User: The target is a bacterial peroxiredoxin.

Target sequence: MAMINVGDAAPDFSLMGTDGKMHSISDYRGKAVVLFFFPKCFTGTCERQISGHAQHVAEFDALGAKIVGVSTDHSPSQKAFKKGCDPDDHILLLSDFRHQLVKLFGVNVDEGQLPNHRATFIIDSHGIVKNAHVEASPADWAGIEPELAALRAL

Starting minibinder: GYEYIIRLRDPNGELIRVVVRSDSEVDLAYDVLEELIMFYMEYVDDLEDEDAAEKVIEQLIDILREAIREFKDVSPYVIEHLRDFLRFLQ

A model of the two together, with the target as the first chain:
Amino acid sequence: MAMINVGDAAPDFSLMGTDGKMHSISDYRGKAVVLFFFPKCFTGTCERQISGHAQHVAEFDALGAKIVGVSTDHSPSQKAFKKGCDPDDHILLLSDFRHQLVKLFGVNVDEGQLPNHRATFIIDSHGIVKNAHVEASPADWAGIEPELAALRAL
Amino acid sequence: GYEYIIRLRDPNGELIRVVVRSDSEVDLAYDVLEELIMFYMEYVDDLEDEDAAEKVIEQLIDILREAIREFKDVSPYVIEHLRDFLRFLQ
Repeated sequence: MAMINVGDAAPDFSLMGTDGKMHSISDYRGKAVVLFFFPKCFTGTCERQISGHAQHVAEFDALGAKIVGVSTDHSPSQKAFKKGCDPDDHILLLSDFRHQLVKLFGVNVDEGQLPNHRATFIIDSHGIVKNAHVEASPADWAGIEPELAALRAL
Repeated sequence: GYEYIIRLRDPNGELIRVVVRSDSEVDLAYDVLEELIMFYMEYVDDLEDEDAAEKVIEQLIDILREAIREFKDVSPYVIEHLRDFLRFLQ
């Protein structure tokens, strides 16, 4: 599937979160959304990605942004994983265990050891994708600064 | 449509019966897994009574093993997820 383009409406979907509740992307209208995908819980780069967002949550809040992480792991694993990298529970993780959202955003991997690419989408308060970044390697993450810059440019 | 019945006792011993219905067998298997995950998150994950939690976990393990047998030919992806949750509970 082709990746979602800048200017597209972000697909709406309902996924279970690490709080045990169902969340949809449309629930965040009125706020910008940093939607990030990570390939698999309990890996070092995924830990850095989540802890990096958690450590900067006040900066994202000041820019009017909600941070939402997505992987195909089930919610109990995501919650267990968060205890180490987000102990204060700042970052909501959504479980795409049906592989639906990764396909809708075009970040799925059909063959290989990992189910999806690491990617970040900046979605504006009206649900429109304004920035998209897909990492070339599972070990890479560009950090929070490009996300903050994209949010400031909204 | 497709139907699957889940029966288990909550930490207080009250019988809970959930009827899961779906348009396809693949969706049914995913919906069954989702119900078991939701039950774990609601009743087990934060439960301080370790003995009560273990009794519920034993039931979830048995239900997952039965579901894996029931859905073994449906989809390798959903079976992998059922097995992942079973391993998480063990």

Expert: All structures and binding effects discussed here are computed, not measured in a laboratory.

User: For binding to the target, is the binder's D45S mutant an upgrade or a downgrade?

Expert: A predicted downgrade. D45, in a binder loop, forms a salt bridge with target K79. Serine still touches that lysine but cannot pair with its charge, which probably contributes to the decline. Farther away, binder H81 loses its packing against target F97 and its hydrogen bond to H99.

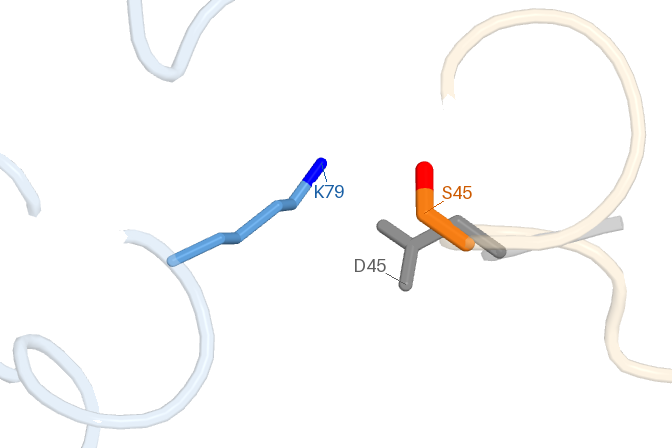
D45S beside target K79, with the old side chain gray, the new one orange and the target blue. These views use one predicted model apiece and draw its polar contacts as dashes; only those that persist from model to model count as bonds in the text.

User: If we introduce D31V, D45P and D46E, should we expect improvement?

Expert: No, expect a steep decline. In the baseline, D31 on helix 1 pairs with target R98, while loop residues D45 and D46 pair with target K79. Removing two of these charges may be costly, but the mutant cannot be placed reliably on the target, and no single substitution can be blamed.

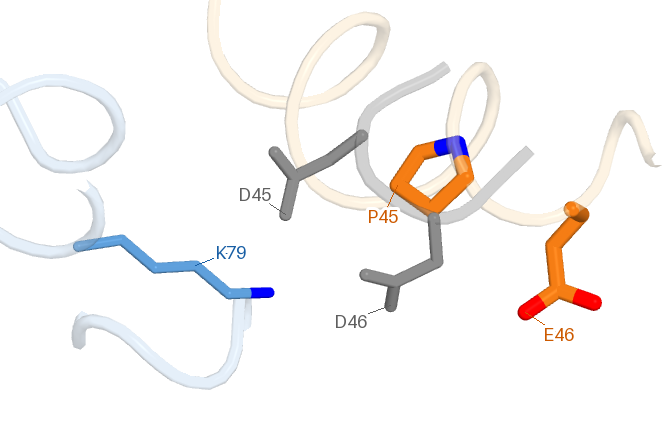
D45P and D46E near target K79, overlaid on the baseline pose.

User: True or false: I37V, D84Y and F88Q together weaken binding.

Expert: True, predicted binding becomes far weaker. Binder I37 normally rests against target M16 and P76. On helix 3, D84 grazes target H74, and F88 covers target H74, P76 and S77. The mutant's binding position is uncertain, though shrinking one hydrophobic side chain and making another polar plausibly erodes the packing around P76.

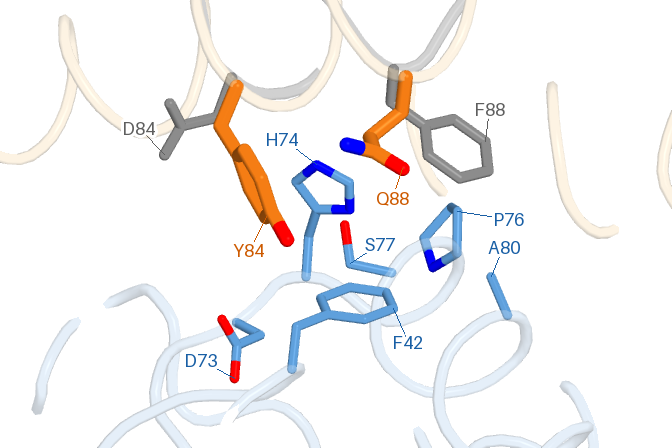
F88Q and D84Y with target residues including H74, P76 and S77.

User: Is it true that M41I leaves binding unaffected?

Expert: Yes, essentially unaffected in the prediction. M41 on helix 1 touches target G20 and P76, whereas isoleucine keeps only P76. Elsewhere, some contacts with target M16 and K79 disappear and one with T72 appears. These shifts don't readily explain the tie, and the baseline keeps methionine.

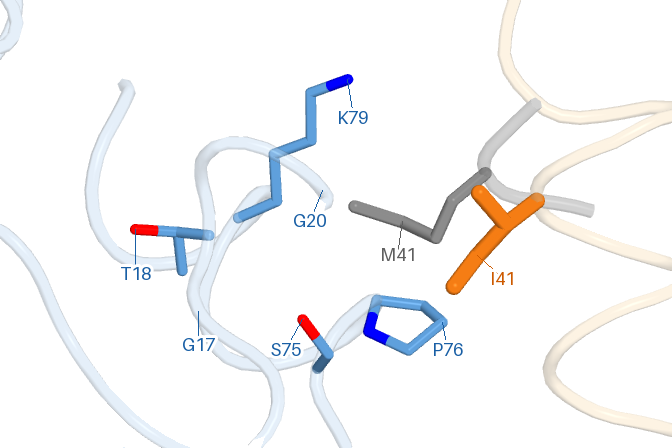
M41I with target residues including G20, S75 and P76.

User: Is F85I an upgrade or a downgrade?

Expert: A downgrade, as modelled. F85 on helix 3 lies against target H74 and P76. Isoleucine reaches both too, but a flat aromatic ring may fit them better than a branched chain. Binder H81 also loses its hydrogen bond to target H99.

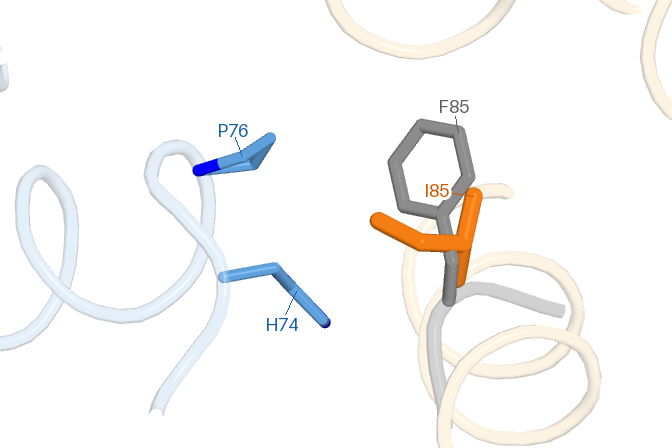
F85I with target H74 and P76.

User: If we introduce F85Y, should the binder improve?

Expert: No, expect a decline. Tyrosine keeps the contact with target H74 but loses P76, while binder I37 picks up H74. Since tyrosine adds only a hydroxyl, the site seems sensitive to exact shape and polarity.

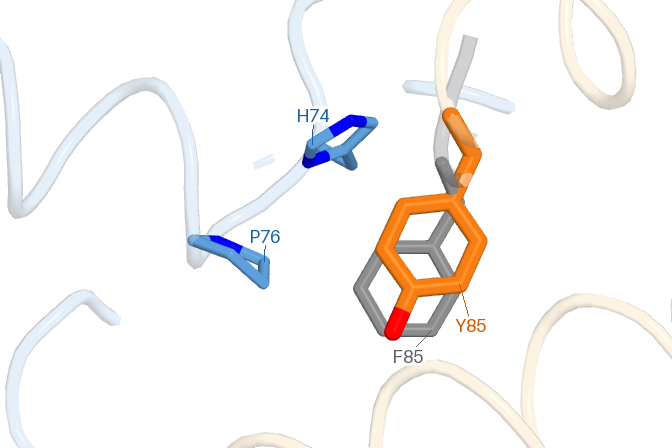
F85Y with target H74 and P76.

User: True or false: combining D27E, D84Q and F85R weakens binding.

Expert: True, it is predicted to be much weaker, with no dependable bound structure. In the baseline, D27 only brushes target R98, and D84 target H74. Putting a charge in place of the well-packed F85 ring is therefore my main suspect, though its effect isn't isolated.

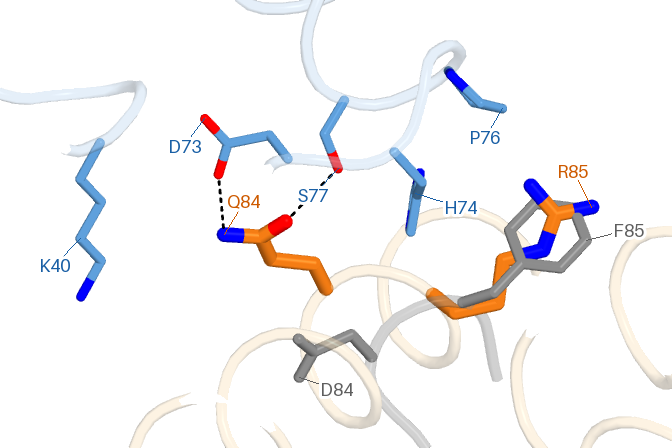
F85R and D84Q with target residues including D73, H74 and P76.

User: Is it true that D27L, I37V and H81F leave binding unaffected?

Expert: No, computed binding drops sharply, and where the mutant sits is unclear. Binder H81, on helix 3, hydrogen-bonds to target H99 and the backbone of F97, which a phenylalanine side chain cannot do. Trimming I37 beside target M16 and P76, or removing D27's charge near target R98, could also contribute.

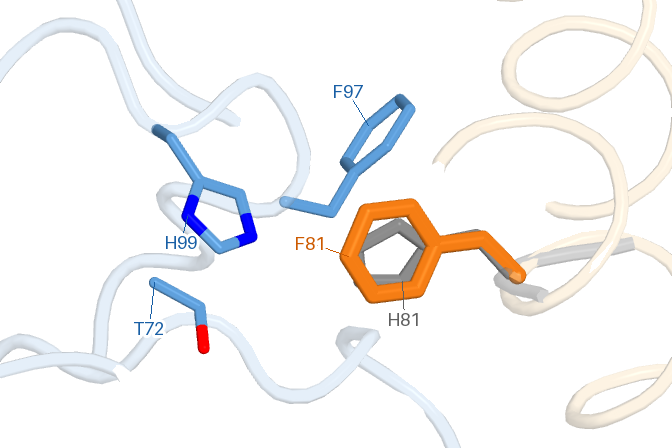
H81F overlaid on the baseline pose, with target T72, F97 and H99.

User: Is the mutant with I37V, D46L and F85K an upgrade or a downgrade?

Expert: A large predicted downgrade. Without a trustworthy complex, I can only reason from the old contacts: leucine cannot replace D46's salt bridge to target K79, and the other substitutions alter two hydrophobic partners of target P76. The starting design remains the baseline.

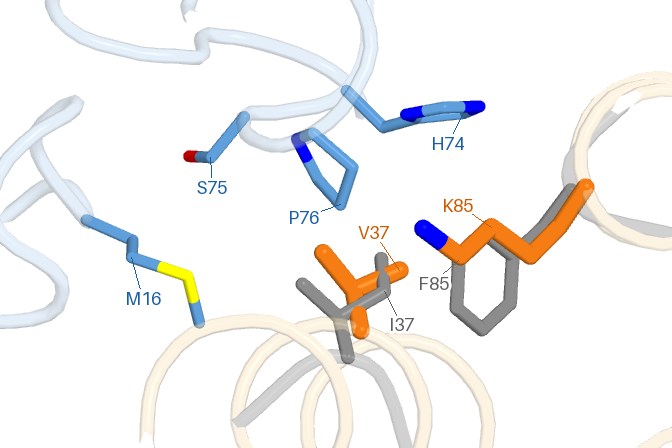
I37V and F85K overlaid on the baseline pose, with target M16, H74, S75 and P76.

User: If we introduce Y77R, should we expect improvement?

Expert: Yes, improvement is expected. Y77 on helix 3 makes only glancing contact with target D110. Arginine, long and rich in hydrogen-bond donors, lies against target H99 and bonds to it. That apparently outweighs having the positive charge of target K103 nearby. Y77R joins the baseline.

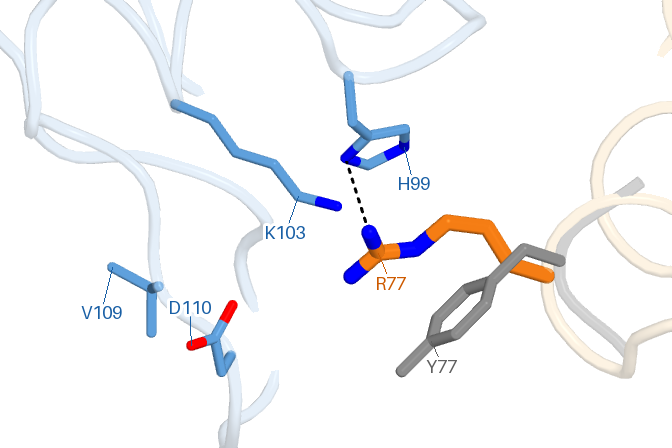
Y77R with target H99, K103, V109 and D110.

User: True or false: F85T makes this baseline a weaker binder.

Expert: True, modelled binding weakens. Threonine touches and hydrogen-bonds to target H74 but gives up the ring's contact with P76. Some contacts with target M16 and K79 also go. Binder R77 gains hydrogen bonds to the target backbone at V109, G112 and L114, yet these seemingly cannot offset the losses.

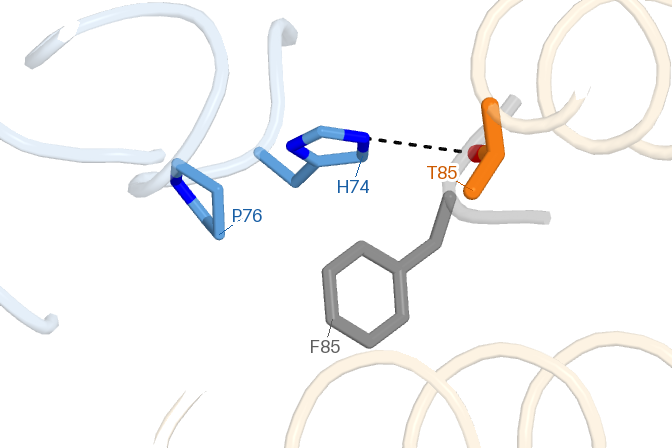
F85T with target H74 and P76.

User: Is it true that I37L, M38K and H81K leave binding unaffected?

Expert: No, predicted binding rises. On helix 1, L37 keeps target P76 and trades M16 for H74 and F97, while K38 touches target M16 as methionine does. Like the histidine, binder K81 lies against target F97 and H99 and bonds to H99, but its backbone hydrogen-bond partner switches from F97 to T72. Leucine's shape or lysine's reach may help, though the credit can't be divided. All three enter the baseline.

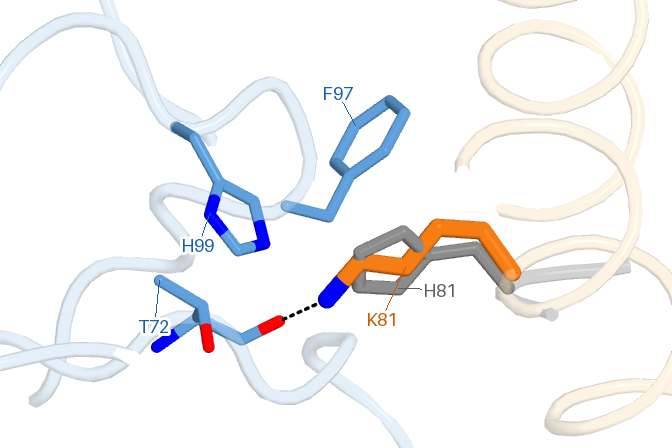
H81K with target T72, F97 and H99.

User: Is E58R an upgrade or a downgrade?

Expert: Neither; the prediction is a sideways move. This position on binder helix 2 makes no lasting target contact with either charge, which probably explains the indifference. E58 stays.

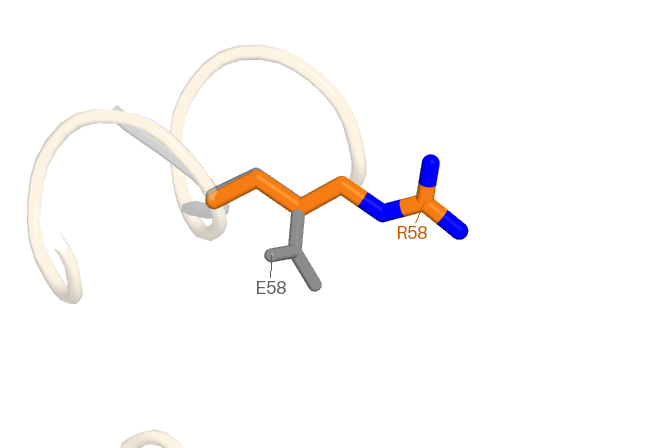
E58R, with no target residue close enough to draw.

User: If we introduce L37F, D45Q and F88L, should the binder improve?

Expert: No, expect a large decline. F37 keeps leucine's partners and adds target M16. However, Q45 touches target K79 without a salt bridge, and L88 retains target P76 but loses H74 and S77. Binder D46 also loses its bridge to K79, and M41 and K81 lose packing against target G20 and H99, respectively. Lost charge pairing and coverage may together outweigh the gain.

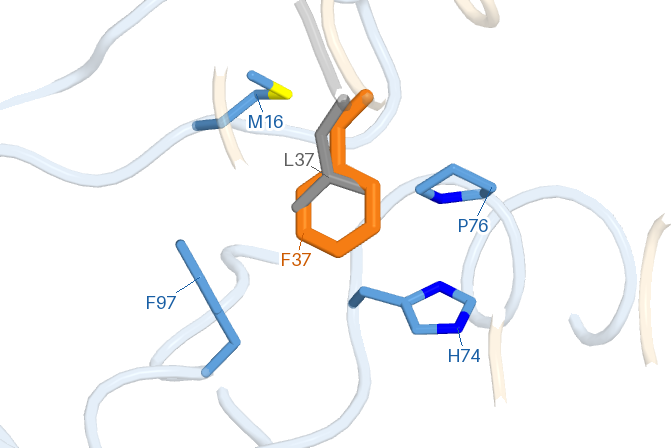
L37F with target M16, H74, P76 and F97.

User: True or false: N12D weakens binding.

Expert: False; computed binding hardly shifts. Neither asparagine nor aspartate in this binder loop consistently touches the target, so the added charge presumably has little to act on. N12 stays.

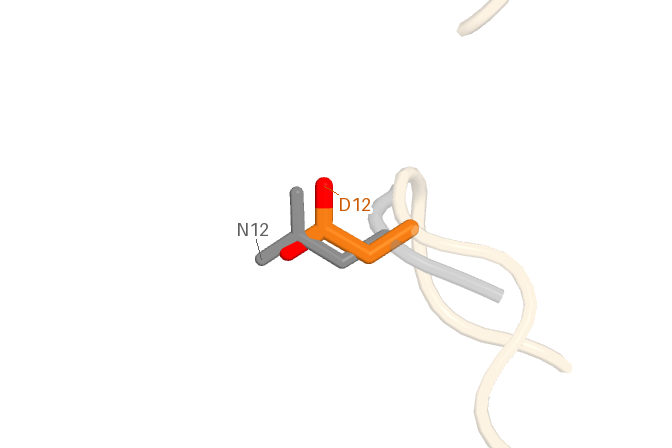
N12D, with no target residue near enough to show.

User: Which design is best overall, and what does this target want?

Expert: The best carries I37L, M38K, Y77R and H81K. It is predicted to bind far better than the start, with a confidently modelled interface.

Final sequence: GYEYIIRLRDPNGELIRVVVRSDSEVDLAYDVLEELLKFYMEYVDDLEDEDAAEKVIEQLIDILREAIREFKDVSPRVIEKLRDFLRFLQ

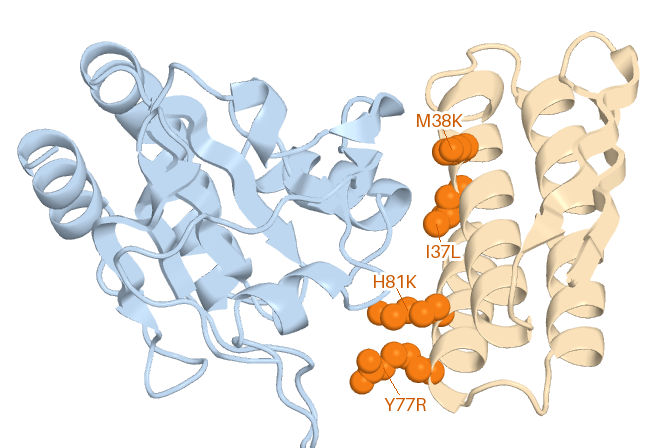
The final complex, with the target pale blue, the binder pale orange and the substituted side chains as orange spheres.

The predictions favor a hydrophobic center. Binder L37, Y40, M41, F85 and F88 surround target P76, and binder Y30, L33 and L37 cover target F97. Around this, they favor acidic side chains facing positive charges: binder D31 and E34 for target R98, and binder D45 and D46 for target K79. Long hydrogen-bond donors at binder positions 77 and 81 appear to suit target H99, although K81 is supported only alongside L37 and K38.

Binder position 41 tolerates isoleucine, and the substitutions at 12 and 58 offer no predicted gain. The predictions argue against neutralizing D45, replacing F85 even with tyrosine, or stripping away several salt bridges and packing contacts at once.